The target is a HutD family protein from Myxococcota: MRRLRSTDYRRMPWKNGGGTTTEIAIEPKEAGLAGERFLWRVSIADVASDGPFSRFEGYDRHIMLLEGAGMTLDAGAHGRFTLAPLVPQTFSGDWDVTGTLTAGAVRDFNLMVDRARASSTLEVVHIEQPMQLSVANEETCIAHILEGRLSEADASDTLILDSEAVLTPIGSTRLAIGRITRM

The starting design is a 69-residue minibinder: SLLEKYKELGKKRKASGFTYISVRVPRSEMKQLKKEVKKELGTEVAIDKKKYDPKSKEVPVVIAEPDGN

Backbone model:
């Protein structure tokens, strides 16, 4: 089990000036620096203006609103959906997507996974008692603490797990759980 | 700045939500360039290991800028 704190995250302003990506984790760690394909990436975006999404060809994308009034993703013929707080939505990194803010800036949570090498899910869980987190062979789980805390991790911390664990909340705790299953 | 200089001189390529800038940088400028890249872009200077020559006075590097969400 690897624990990451906000001081471990990498903050990257966008070239277009419309926001900032805080990269929580990327696998393998060096992949994004020189243009090599990553297997998966977890990040939080601070979105300050309307604008196009970047293309991530070959990736499945999971996105979820964390803060703000909302954002609508217009993917043209592929559909149109509006993010609601803590409700994951899935879309393809292949699509041309434009984001439109409902009212002011938002923060959104992102999980991206190379669809040729893995499948993935993103869900939100609310726990008040110890939870067994099962991790299959060839599976990686990412637990991001949205609200509350665990016995050994604080709000905004992230756990990366390649084997099963028990997550013990201190008080009411809300987690984003990403699962990446290698093929 | 060195970053502004090399963003102008470097060869650009888009991939996986980033703009990558490939450029050769004198060894004497590497420390300052690394500082500027970390401060302004939040990324790191990557050495292009396939092109690296320890006897060369210049280092082949790649600089990454995220394009958007």
């Amino acid at each position: 089990m690897r624990r990451l704190r906000s001081t471990d995250y990498r903050r990257m302003p966008w070239k277009n000036g419309g926001g900032t990506t805080t990269e929580i984790a990327i696998e393998p760690k060096e992949a994004g620096l020189a243009g090599e394909r990553f297997l998966w990436r977890v990040s939080i975006a601070d979105v300050a203006s309307d604008g196009p999404f970047s293309r991530f060809e070959g990736y499945d994308r999971h996105i979820m609103l964390l803060e703000g009034a909302g954002m609508t993703l217009d993917a043209g013929a592929h559909g149109r959906f509006t993010l609601a707080p803590l409700v994951p939505q899935t879309f393809s990194g292949d699509w041309d997507v434009t984001g439109t803010l409902t009212a002011g800036a938002v923060r959104d949570f992102n999980l991206m996974v190379d669809r040729a090498r893995a499948s993935s899910t993103l869900e939100v869980v609310h726990i008040e008692q110890p939870m067994q987190l099962s991790v299959a062979n060839e599976e990686t789980c990412i637990a991001h603490i949205l609200e509350g805390r665990l016995s050994e991790a604080d709000a905004s911390d992230t756990l990366i797990l390649d084997s099963e664990a028990v997550l013990t909340p201190i008080g009411s705790t809300r987690l984003a759980i990403g699962r990446i299953t290698r093929m | 700045s060195l970053l502004e200089k090399y963003k102008e001189l470097g060869k650009k390529r888009k991939a996986s939500g980033f703009t990558y800038i490939s450029v050769r940088v004198p060894r004497s400028e590497m420390k300052q360039l690394k500082k500027e890249v970390k401060k302004e872009l939040g990324t790191e200077v990557a050495i292009d290991k396939k092109k690296y020559d320890p006897k060369s006075k210049e280092v082949p590097v790649v600089i990454a800028e995220p394009d958007g969400n």

The site combines exposed hydrophobic side chains with charged ones. The binder's third strand and tail run along the target's Met12, Trp14 and Lys15, ending near Phe53, Arg61 and Asp108, while its second strand reaches the target's Gly32 to Gly35. All structures and outcomes here are computed predictions about the interface, not measurements.

## Design 1: Y20I and E40W

Would Y20I with E40W loosen the binder's grip? No, the predicted grip stays about the same. Ile20 gives up the tyrosine's packing and its hydrogen bond to the target's Gly32 backbone, while Trp40, like the glutamate, only grazes the target's Pro13. The lost contacts leave the tie unexplained, and the start remains the running best.

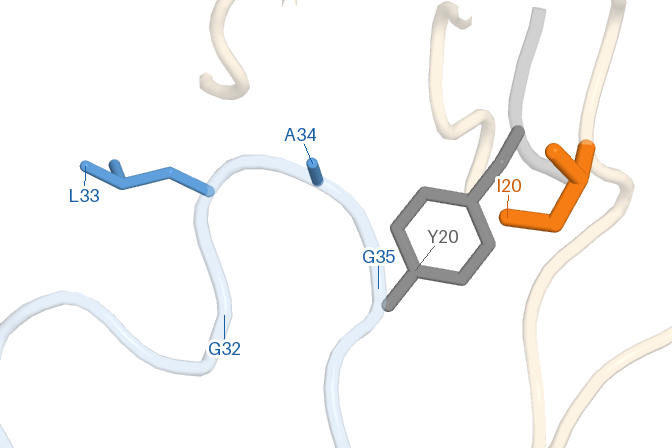
Y20I beside the target's Gly32 to Gly35, with the old side chain gray, the new one orange and target residues blue. Throughout, dashed lines are the polar contacts of just the one model drawn; some don't hold up in repeat predictions, and the text doesn't count them.

## Design 2: P66N

Tighter or looser binding after P66N? Tighter, by prediction. Asn66 keeps the proline's packing on the target's Met12 and its backbone hydrogen bond with Lys15, but loses Trp14. No new contact explains the gain, though asparagine may fit a strand more comfortably than rigid proline. P66N carries forward.

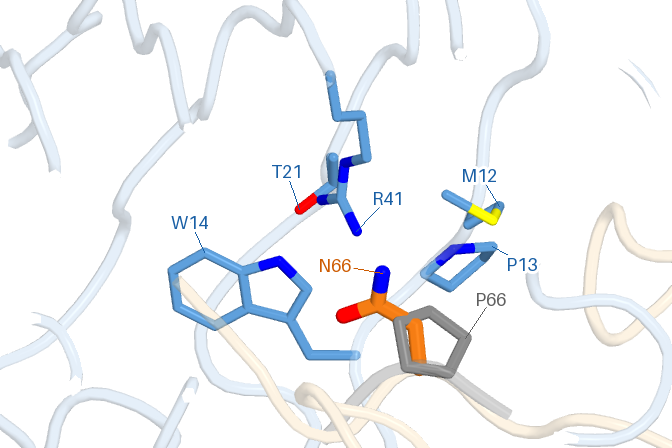
P66N near the target's Met12, Trp14 and Arg41.

## Design 3: G42W and N69L

Can G42W with N69L out-bind the running best? No, it is predicted to fall far short. Leu69 adds packing on the target's Val47 but loses the asparagine's hydrogen bonds to Ser54 and Asp108. Trp42 packs on the target's Lys15, while the binder's Gly17 and Tyr20 lose hydrogen bonds. Either edit could be responsible.

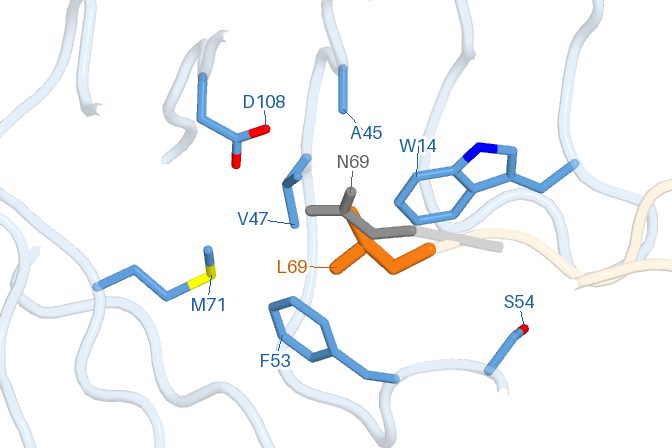
N69L among the target's Trp14, Val47, Phe53 and Asp108.

## Design 4: N66H and D67N

Will the target be bound less tightly after N66H and D67N? No, about equally tightly in the model. His66 adds packing on the target's Trp14 and Thr21 and a hydrogen bond to Arg41, while position 67 stays peripheral. The extra contacts bring no clear gain, and neither edit stays.

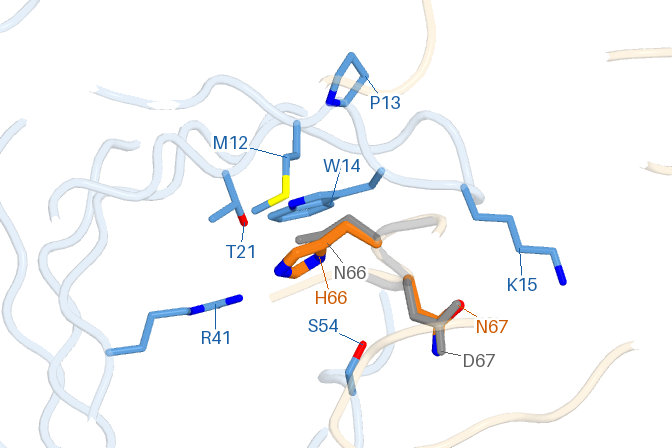
N66H and D67N near the target's Trp14, Thr21 and Arg41.

## Design 5: N69H

True or false: N69H would favor binding. False; predicted binding hardly changes. His69 loses the backbone bond with the target's Ser54 and gains packing on Ala45. It still touches Trp14 and Phe53 and bonds to Arg61 and Asp108, which probably makes it a fair substitute. Asn69 stays.

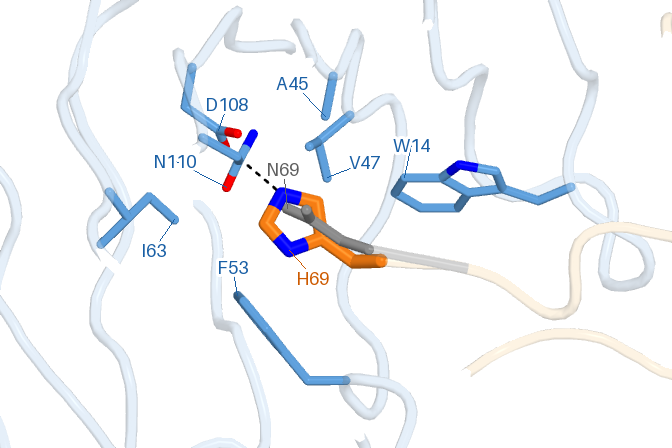
N69H beside the target's Trp14, Ala45, Phe53 and Asp108.

## Design 6: F18E and D67H

How do F18E and D67H rate for binding? Very harmful, the prediction says. Glu18 abandons the phenylalanine's packing on the target's Met12, His67 settles against Ser54, and the binder shifts, trading several hydrogen bonds. A charge plausibly suits the greasy methionine poorly, though neither edit is tested alone.

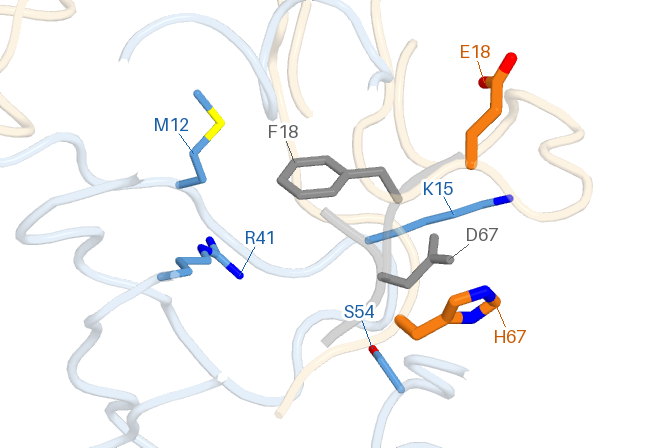
F18E and D67H with the target's Met12, Lys15 and Ser54.

## Design 7: A15Y and S16L

Would A15Y with S16L cost the binder grip? No, its modelled grip tightens. The small originals made little contact. Now Tyr15 rests on the target's Gly35 and Arg37, and Leu16 on Arg37, Phe56 and Tyr59. Covering this partly aromatic surface seems to outweigh the hydrogen bonds lost elsewhere. Both edits carry forward.

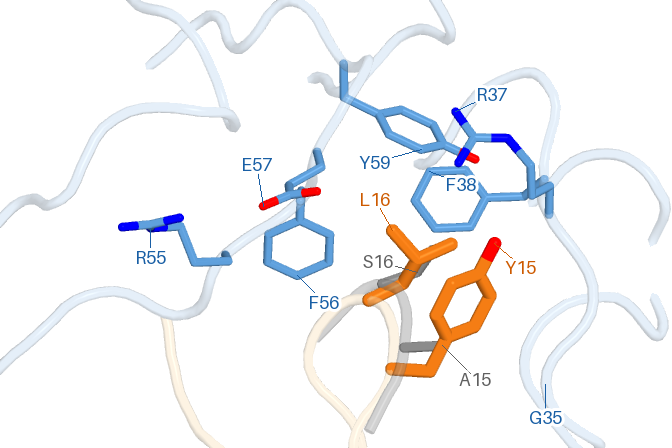
A15Y and S16L against the target's Gly35, Arg37, Phe56 and Tyr59.

## Design 8: E65R and N69Q

Do E65R and N69Q make binding tighter or looser? Neither, really, as computed. Arg65 lies against the target's Lys15 just as the glutamate did. Gln69 keeps the aromatic packing and the bond to Asp108, adds Ala45, and loses its side-chain bond to Arg61. Neither edit is kept.

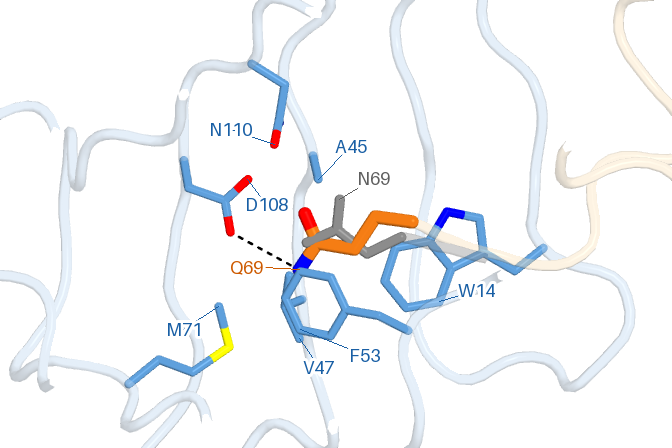
N69Q near the target's Trp14, Ala45, Phe53 and Asp108.

## Design 9: K14E and E44K

Can the K14E and E44K variant out-bind the running best? Yes, it is predicted to. Glu14 forms a salt bridge with the target's Lys15, where the lysine had no steady contact. Lys44 swaps a salt bridge with the target's Arg10 for one with Glu30, and now has Arg10 as its like-charged neighbor. The binder's Phe18, Thr19 and Gly42 also gain contacts. Better charge pairing may be the reason, but the credit belongs to the pair, and both carry forward.

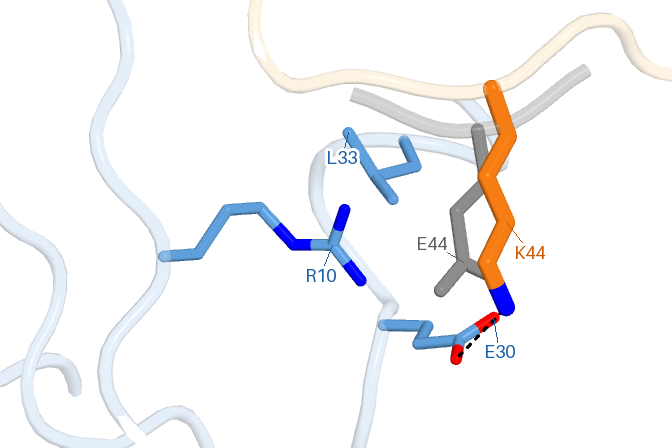
E44K with the target's Arg10, Glu30 and Leu33.

## Design 10: L16F and D67Q

Will L16F and D67Q leave the target less tightly bound? Yes, less tightly in the prediction. Phe16 touches the target's Glu36 but loses the leucine's contact with Phe56. Gln67 forfeits the salt bridge that Asp67 now makes with the target's Lys15. Either loss could matter.

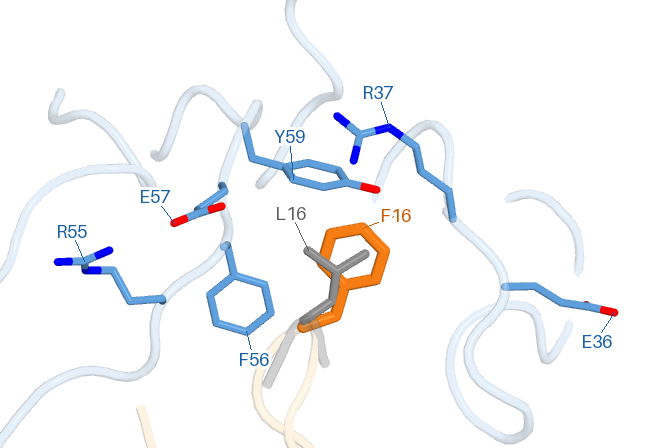
L16F near the target's Glu36, Arg37, Phe56 and Tyr59.

## Design 11: E65R

True or false: E65R alone would favor binding. False; computed binding is essentially unaffected. Both side chains lean on the target's Lys15, suggesting that their hydrocarbon stems matter more here than their charges. Glu65 stays.

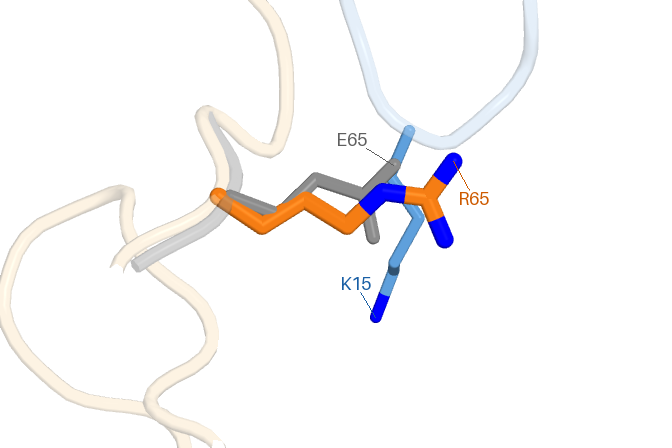
E65R beside the target's Lys15.

## Design 12: G17Y and K44L

What is the verdict on G17Y with K44L? Most likely very harmful to predicted binding. No reliable pose emerges, so the new contacts are unknown. Leucine cannot keep Lys44's salt bridge with the target's Glu30, and tyrosine may strain or crowd the binder loop beside the target's Arg55.

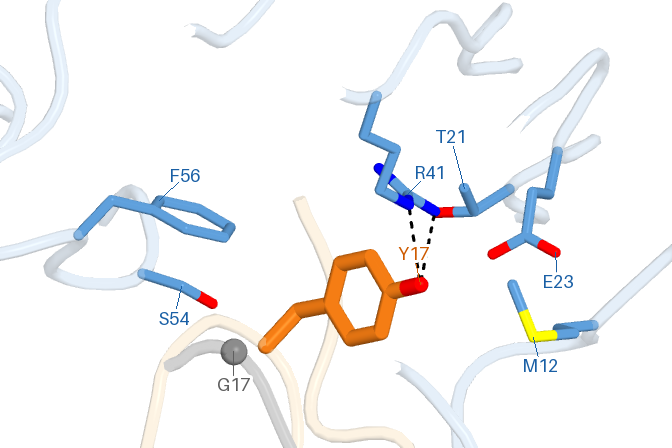
G17Y with the target's Arg41, Ser54 and Phe56.

## Design 13: L41I and D67P

Would L41I with D67P weaken the grip? Yes, the predicted grip loosens greatly, and the binder's placement is uncertain. Leu41 only brushed the target from the binder's second helix. Proline removes Asp67's charge partner for the target's Lys15 and stiffens the tail, a plausible but unisolated cause.

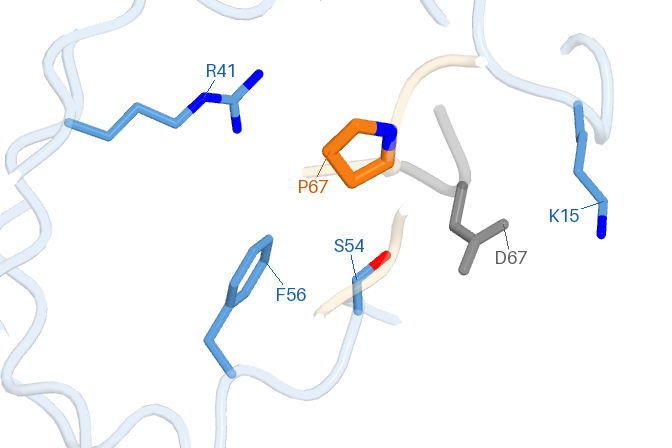
D67P near the target's Lys15, Arg41 and Ser54.

## Design 14: Y15W and N69Q

Tighter or looser after Y15W and N69Q? Neither, according to the model. Trp15 spreads from the target's Gly35 onto Glu36 and Arg37. Gln69 again holds Asp108 and adds Ala45, but drops bonds to Ser54 and Arg61. The gains and losses may cancel, and the running best stands.

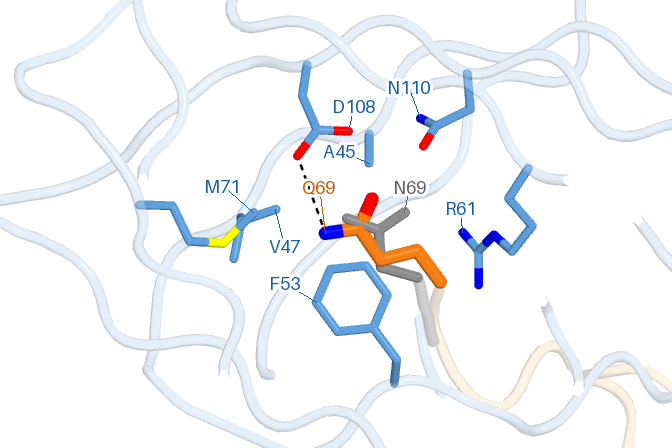
N69Q among the target's Ala45, Phe53, Arg61 and Asp108.

## Design 15: G42L and N69A

Could G42L with N69A out-bind the running best? No, it is expected to fall far short, with no trustworthy pose. Alanine lacks the asparagine's amide for bonding to the target's Arg61 and Asp108. Leucine may also disturb the loop where the binder's Gly42 backbone bonds to the target's Arg10.

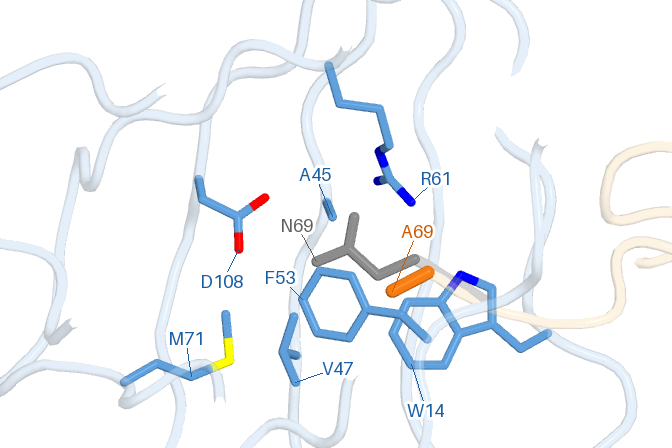
N69A near the target's Trp14, Phe53, Arg61 and Asp108.

## Design 16: G17Y and N69M

Is the target held less tightly after G17Y and N69M? Yes, far less tightly, as modelled. Tyr17 packs on the target's Phe38, Arg41 and Phe56, and Met69 adds Val47 and Met71. However, position 69 loses its bonds to Ser54 and Asp108, and the binder's Leu16 leaves the target's Arg37. The added packing apparently cannot compensate.

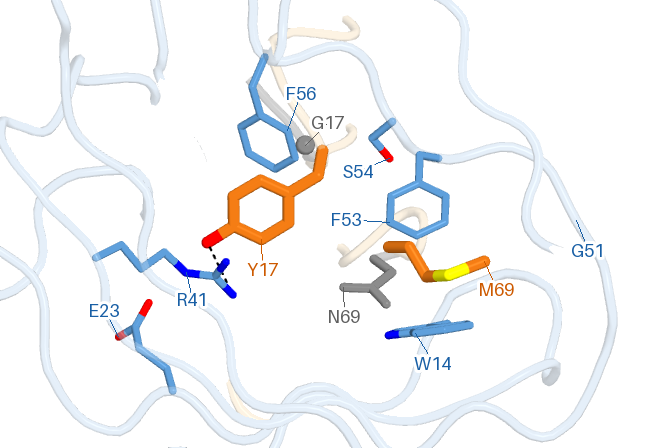
G17Y and N69M with the target's Trp14, Arg41, Phe53 and Phe56.

## What this target wants

The overall best is design 9, which carries K14E, A15Y, S16L, E44K and P66N: SLLEKYKELGKKREYLGFTYISVRVPRSEMKQLKKEVKKELGTKVAIDKKKYDPKSKEVPVVIAENDGN

Its modelled interface is confident, and it is predicted to bind far better than the start.

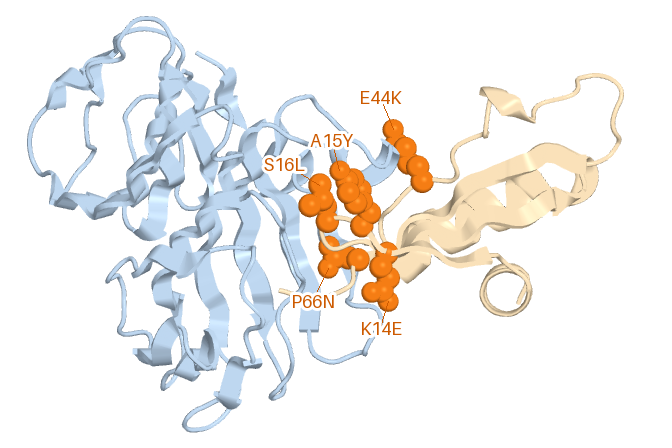
The final complex, with the target pale blue, the binder pale orange and side chains that differ from the start as orange spheres.

The predictions favor an aromatic residue at binder position 15 and leucine at 16, covering the target's Gly35, Arg37, Phe56 and Tyr59, with Phe18 against Met12 and Leu33. They favor acidic side chains at 14 and 67 for the target's Lys15, and lysine at 44 for Glu30. At 66, asparagine outdoes proline, while 65 accepts either charge.

Position 69 appears to want a polar side chain that can bond to the target's Asp108 while resting on Trp14 and Phe53; asparagine, histidine and glutamine all do so. The predictions argue against nonpolar residues there, bulky replacements for Gly17 or Gly42, glutamate at 18 and proline at 67. Each of those warnings comes from paired edits, so the individual blame remains uncertain.